Mutating a minibinder against a CRAL-TRIO domain-containing protein

The target is a CRAL-TRIO domain-containing protein from Tetranychidae.

Target sequence: MIKDRLTWRKEMSLDTLRYQKFPIEFYQSGGIFEFKHDNDGDPVLYVRSKFNVNIEILSKPLRQFLIFFMDQMDQRFSRERSWGLVFDAQGFGWHNIDFDFLHLIIKILKYYMPWSVKYVIIYEIPWFLESIWKGVQHFIPEDGKRLIRVYNKKTIGETIDPMNMPQVIGGLSKENHIFIPEGVEPATVIGKIELGLNDEEVNRIKKHLAKLDKEMGELIKV

Starting binder sequence: HSKLISKEQFRNLAYGFKPIAAELMDLSDDAIRRYEDWVDEQLDSDEDEVDLDDFGDFLARLK

Every structure and effect on binding described here is a computed estimate, not a measurement.

The first variant, p.Leu13Ala/p.Phe17Gly, is classified as strongly affinity-reducing in the prediction. In the binder's first helix, Leu13 rests on the target's Phe99 and Ile132, and Phe17 on its Ile132 and Val136. Alanine retains only Phe99, and glycine makes no lasting contact. Removing both side chains probably leaves this hydrophobic patch poorly covered, so the starting design remains the baseline.

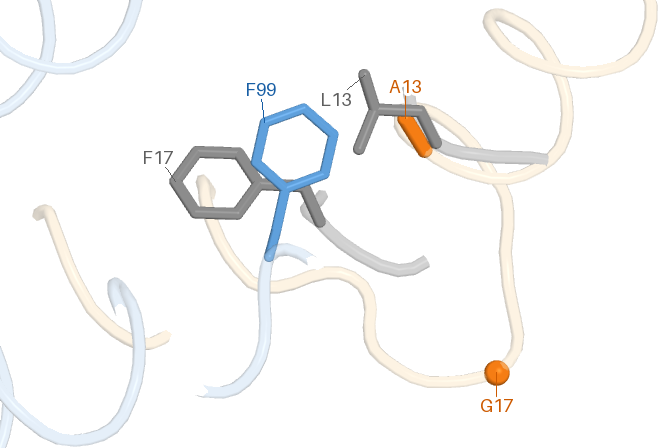
The p.Leu13Ala/p.Phe17Gly sites near target Phe99, with the old binder overlaid on the new pose, old side chains gray, new ones orange and target residues blue. The close-ups each come from a single predicted structure, whose polar contacts are dashed; a bond that most other predictions lack is treated as absent in the text.

With p.Ile20Phe/p.Asp53Tyr, the binder is predicted to be looser than the baseline. Ile20, in the first helix, lies against the target's Phe99, Leu102 and His103; phenylalanine misses Leu102, perhaps because a flat ring fits less well. In the third helix, Tyr53 gives up the aspartate's hydrogen bond to target Ser131 and finds no replacement.

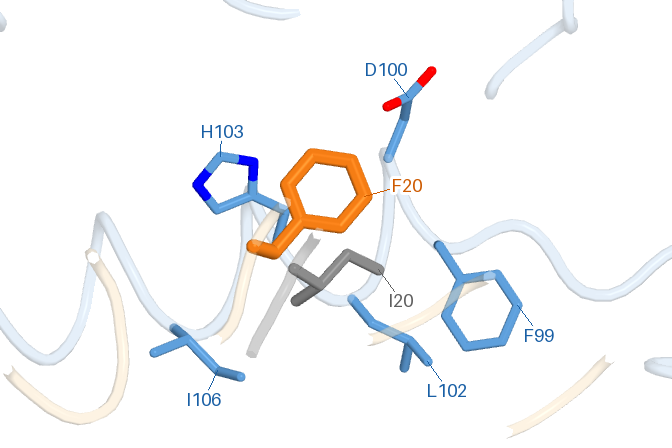
The p.Ile20Phe site with target Phe99, Leu102, His103 and Ile106.

Per the model, p.Leu24Lys/p.Gly56Leu probably impairs recognition severely. No reliable bound arrangement emerges, so only the old contacts offer clues. Binder Leu24 sits on the target's Ile106 and Val136, with a backbone hydrogen bond to Lys110, while Gly56 in the third helix grazes target Ser131 and Gly135. A charge on that hydrophobic surface is a plausible cause, though the mutations are not separated.

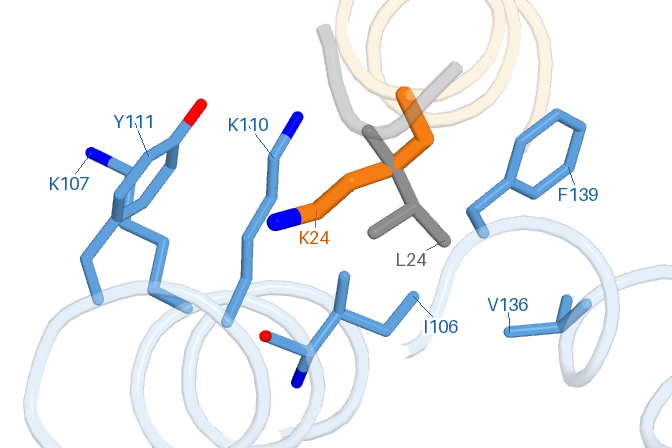
The p.Leu24Lys site with target Ile106, Lys110, Val136 and Phe139.

The variant p.Gly16Phe/p.Ile20Val is predicted to be affinity-neutral. In the first helix, Phe16 leans on the target's Phe99, which glycine only brushed, and Val20 keeps the isoleucine's partners. Binder Phe17 also reaches Phe99, but Glu23 loses its hydrogen bond to target His103. Gains and losses may cancel, and the baseline stands.

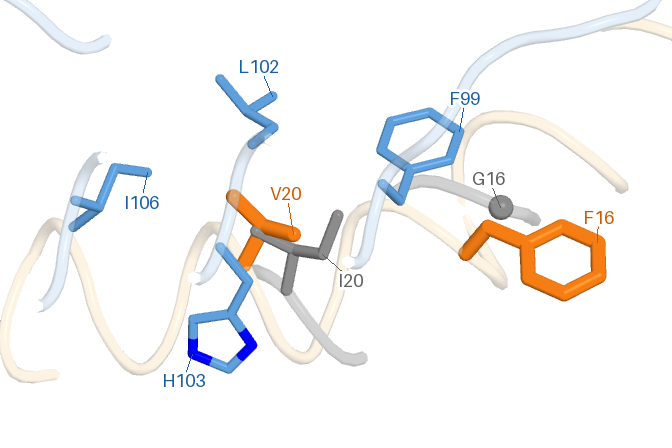
The p.Gly16Phe/p.Ile20Val sites with target Phe99, Leu102, His103 and Ile106.

For p.Met25Tyr/p.Gly56His, modelled binding is on par with the baseline. Tyr25, at the end of the first helix, meets the target's Phe139 as methionine did, and His56 settles against target Ser131. Meanwhile the binder loses Asp26's salt bridge to Lys110, Asp53's hydrogen bond to Ser131 and Phe55's contact with Ile132. Neither mutation is kept.

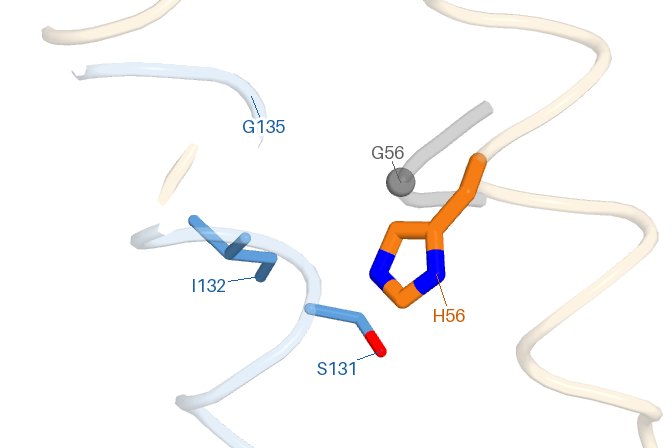
The p.Gly56His site with target Ser131, Ile132 and Gly135.

According to the model, p.Asn12Val/p.Phe17Leu probably enhances recognition. Val12, like the asparagine, only skims the target's Trp94 and Phe99, but is a less polar neighbour for these rings. Leu17 keeps target Ile132 and trades Val136 for Phe99, which binder Leu13 releases. Binder Leu24 gains Ile140, and Lys3 replaces Asp53 in hydrogen bonding to target Ser131. The helix may seat better overall, and both mutations enter the baseline.

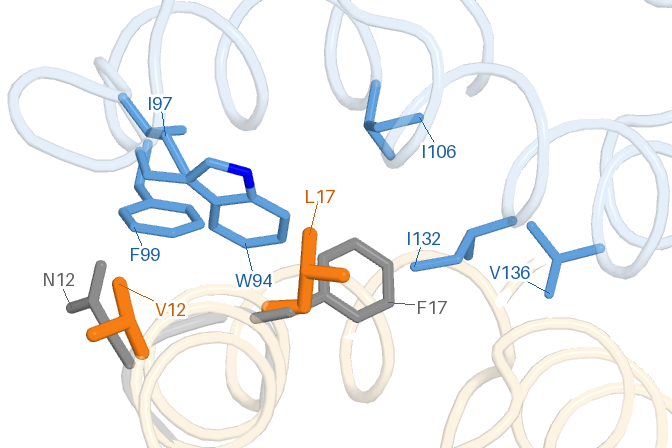
The p.Asn12Val/p.Phe17Leu sites with target Trp94, Phe99, Ile132 and Val136.

Next, p.Ile20Val/p.Met25Phe is predicted to be affinity-reducing. Binder Ile20 now touches the target's Phe99, Leu102, His103 and Ile106, whereas the shorter valine holds only His103. Phe25 adds target Val136 to Phe139, but binder Leu24 loses its backbone hydrogen bond to Lys110, and Lys3 leaves Trp127 and Ser131. The new ring's contact apparently does not offset these losses.

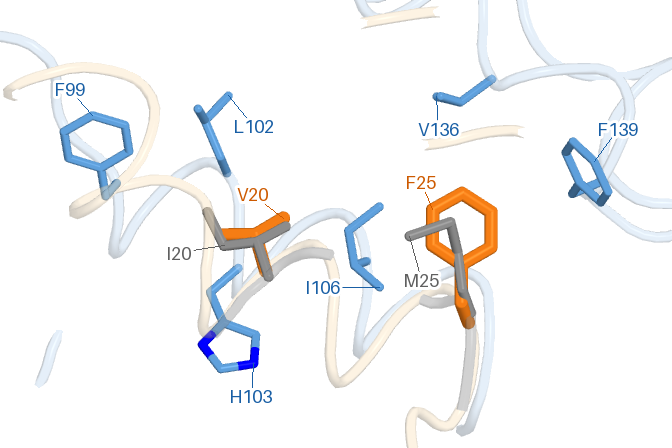
The p.Ile20Val/p.Met25Phe sites with target Leu102, His103, Val136 and Phe139.

With p.Ile20Val/p.Ala31Asp, the binder is expected to be tighter than the baseline. Val20 retains the target's Leu102 and His103, while position 31, in the second helix, stays off the target before and after. Binder Lys3 swaps its bond to Ser131 for a salt bridge with target Glu130, Asp53 regains Ser131, and Glu23 presses against His103. The mutated residues' own contacts do not explain the gain, and valine's effect seems to depend on its companion mutation. Both are carried forward.

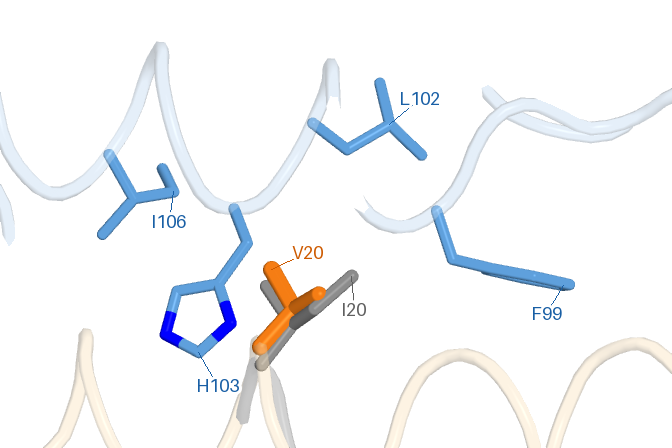
The p.Ile20Val site with target Phe99, Leu102, His103 and Ile106.

Per the model, p.Leu17Phe/p.Asp31Thr probably impairs recognition. Phe17 keeps the leucine's partners, target Phe99 and Ile132, and adds Val136; Thr31 remains away from the interface. Binder Asp26 even escapes the like charge of target Asp4. These contacts do not account for the decline, a reminder that touching more of the target need not help.

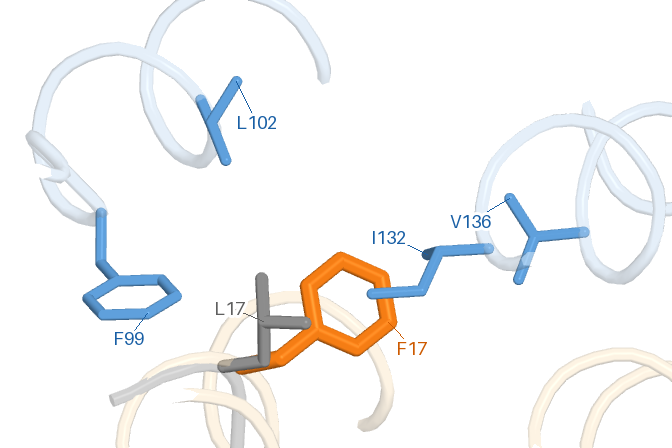
The p.Leu17Phe site with target Phe99, Ile132 and Val136.

The variant p.Glu23Gln/p.Met25Phe is predicted to be strongly affinity-reducing. In the baseline's first helix, Glu23 hydrogen bonds to the target's His103 and Tyr111 and lies along Lys107. Glutamine preserves only a backbone hydrogen bond to target Lys110, suggesting that this lysine-rich patch prefers a carboxylate. Phe25 again adds Val136, but binder Leu24 loses Phe139 and Ile140, and Val20 loses Leu102, so the ring may share responsibility.

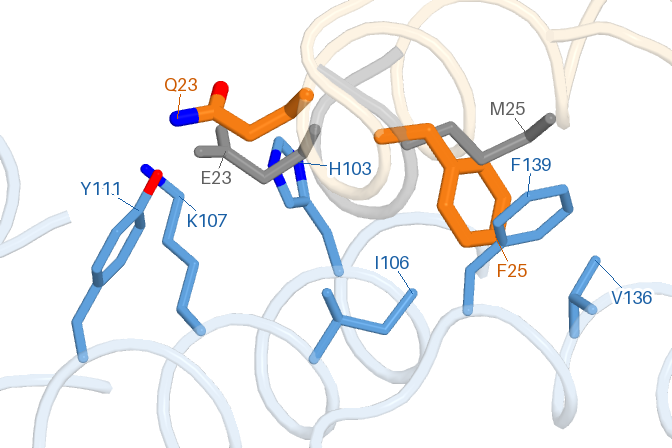
The p.Glu23Gln/p.Met25Phe sites with target His103, Lys107, Tyr111 and Phe139.

For p.Gln9Pro/p.Gly56Asp, modelled binding is much looser than the baseline. Pro9 still touches the target's Trp94, but proline lacks the amide hydrogen that helps hold a helix together. Asp56 crowds against target Ser131, Ile132 and Lys134, hydrogen bonding to the backbone of Lys134 and Gly135. The binder's links from Lys3 to Glu130 and Asp53 to Ser131 vanish. Helix strain or a partly buried charge could outweigh the new bonds.

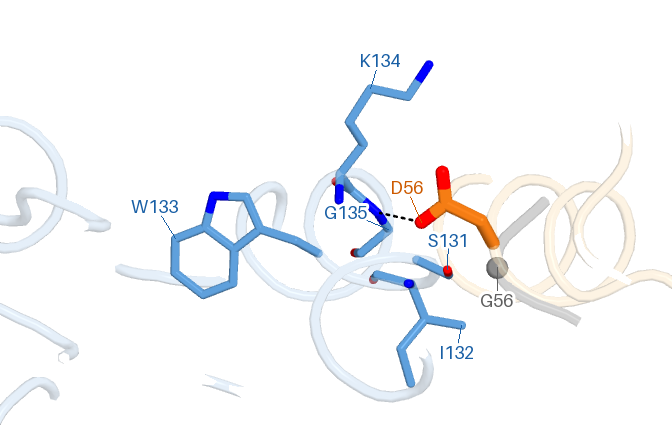
The p.Gly56Asp site with target Ser131, Ile132, Lys134 and Gly135.

The model suggests that p.Glu23Ile/p.Leu52Phe impairs recognition severely. Ile23 lies against the target's His103, Ile106 and Tyr111 but cannot make the glutamate's side-chain hydrogen bonds. In the third helix, Phe52 keeps target Phe128 and exchanges Trp127 for Ile132, which binder Leu13 loses. As with glutamine, the missing carboxylate is a likely contributor, though neither variant isolates it.

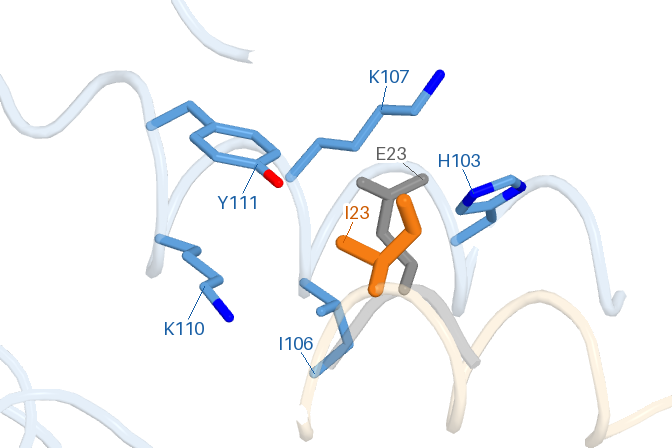
The p.Glu23Ile site with target His103, Ile106, Lys110 and Tyr111.

The variant p.Gln9Glu/p.Asp26Gly is classified by the model as affinity-reducing. Glu9 contacts the target's Trp94 as glutamine does. In the loop after the first helix, glycine removes Asp26's like-charge approach to target Asp4, but also its salt bridge to Lys110. Binder Leu24 loses its holds on Lys110 and Phe139. The acid may be worth more than its repulsion costs.

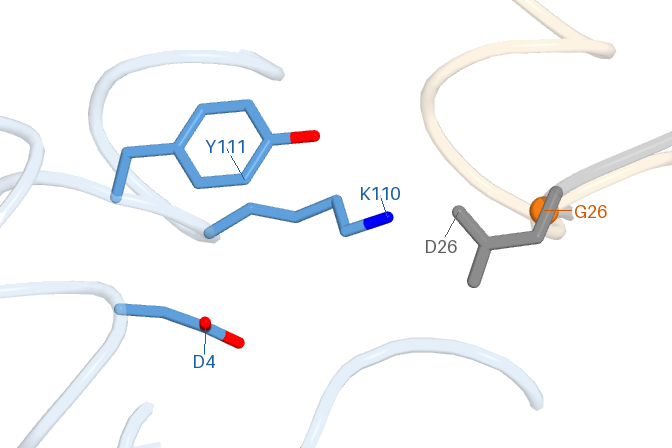
The p.Asp26Gly site with target Asp4, Lys110 and Tyr111.

With p.Leu13Tyr/p.Leu17Tyr, the binder is expected to be far looser than the baseline. Tyr13 extends beyond the leucine's partners, target Trp94 and Ile132, to Ile97, Phe99 and Phe128, and hydrogen bonds to the Phe128 backbone. Tyr17 keeps Phe99 and Ile132. Farther along, however, binder Leu24 lets go of Lys110 and Phe139. The bulky, hydroxyl-tipped rings may shift the helix or bury polar groups at a cost.

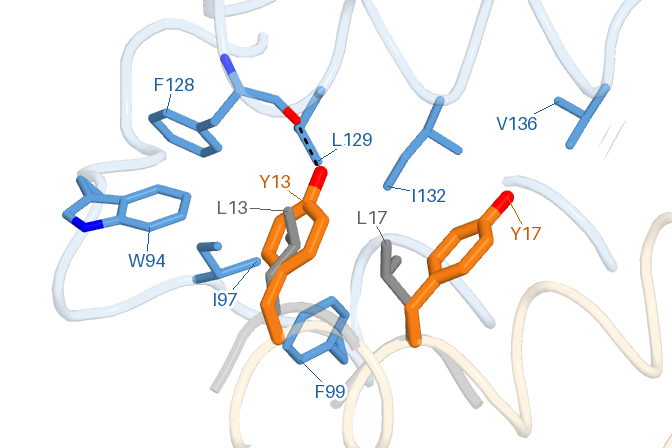
The p.Leu13Tyr/p.Leu17Tyr sites with target Trp94, Phe99, Phe128 and Ile132.

Per the model, p.Val12Thr/p.Leu17Gln probably impairs recognition greatly. Thr12 grazes the target's Phe99 but no longer Trp94, and Gln17 occupies the leucine's place against Phe99 and Ile132. Binder Leu24 again loses Lys110 and Phe139. The sizes are similar, so polarity is the likelier problem: an amide gives up water for hydrophobic neighbours that offer it no hydrogen bonds.

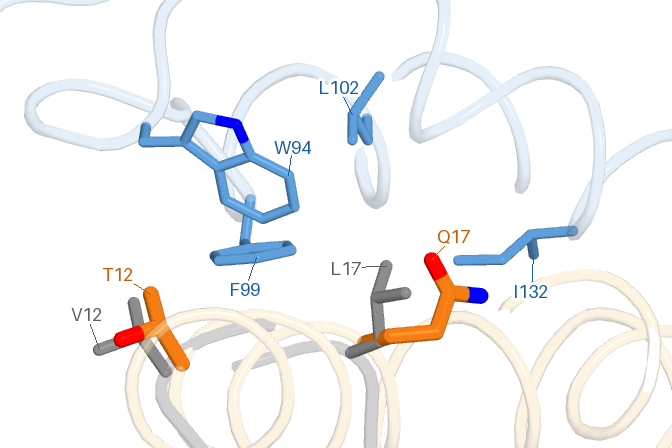
The p.Val12Thr/p.Leu17Gln sites with target Trp94, Phe99 and Ile132.

The variant p.Lys3Thr/p.Gly56Leu is predicted to be affinity-enhancing. Near the binder's N-terminus, Thr3 surrenders the lysine's salt bridge to target Glu130 and only brushes Trp127. Leu56 rests on target Ile132, which glycine scarcely reached, and binder Val12 closes on Phe99. Binder Leu59 leaves Ile132 and Val136, and Asp53 leaves Ser131. Leucine's hydrophobic contact and greater helix propensity may explain the gain, which also points to Lys24 as the trouble in the earlier Leu56 variant. Both mutations are kept.

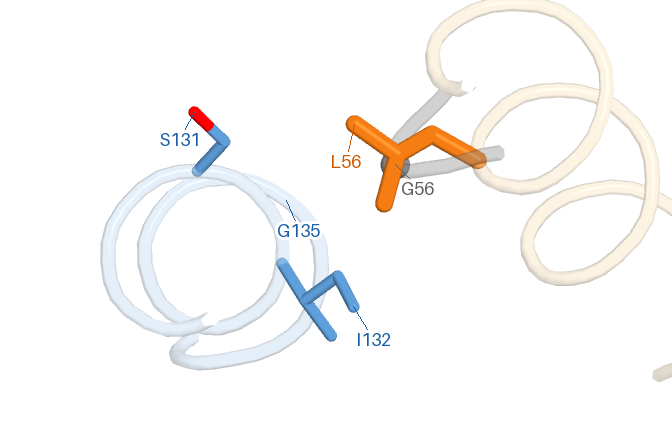
The p.Gly56Leu site with target Ser131, Ile132 and Gly135.

The best design overall is thus p.Lys3Thr/p.Asn12Val/p.Phe17Leu/p.Ile20Val/p.Ala31Asp/p.Gly56Leu. It has a confidently modelled interface and is predicted to bind far better than the starting design.

Final binder sequence: HSTLISKEQFRVLAYGLKPVAAELMDLSDDDIRRYEDWVDEQLDSDEDEVDLDDFLDFLARLK

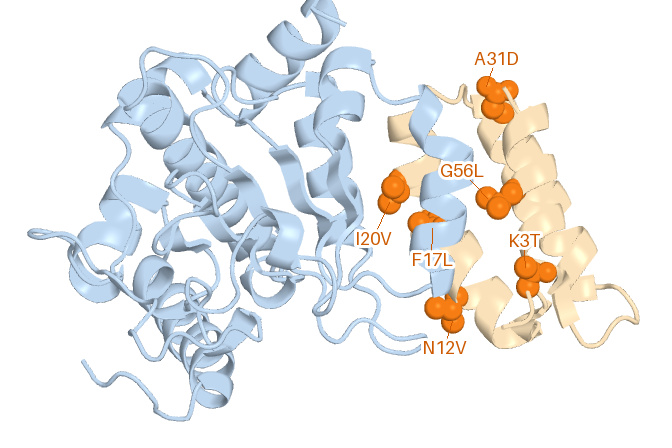
The final complex, with the target pale blue, the binder pale orange and side chains that differ from the start as orange spheres.

For this target, the predictions favor a hydrophobic core of moderately sized aliphatic side chains, though every mutation was assessed as part of a pair. Binder Leu13, Leu17, Leu52 and Leu56 surround the target's Ile132, with Val12 and Leu17 on Phe99 and Val20 on Leu102 and His103. Binder Leu24 covers the target's Ile106, Val136, Phe139 and Ile140, flanked by Met25, while Ile5 lies on Trp94 and Trp127. At the polar edge, the predictions favor acids: binder Glu23 facing the target's His103, Lys107 and Tyr111, and Asp26 pairing with Lys110. The binder's links to target Glu130 and Ser131 appear dispensable, and Asp31 is retained without a direct contact to explain it.

The predictions argue against stripping binder positions 13 and 17 or filling them with tyrosine, placing a polar side chain at 17, introducing charge at 24 or 56, and removing the acids at 23 and 26. Proline at 9 and phenylalanine at 20, 25 or 52 also appear only in variants expected to bind less well. Matching each patch's shape and polarity seems to matter more than adding contacts.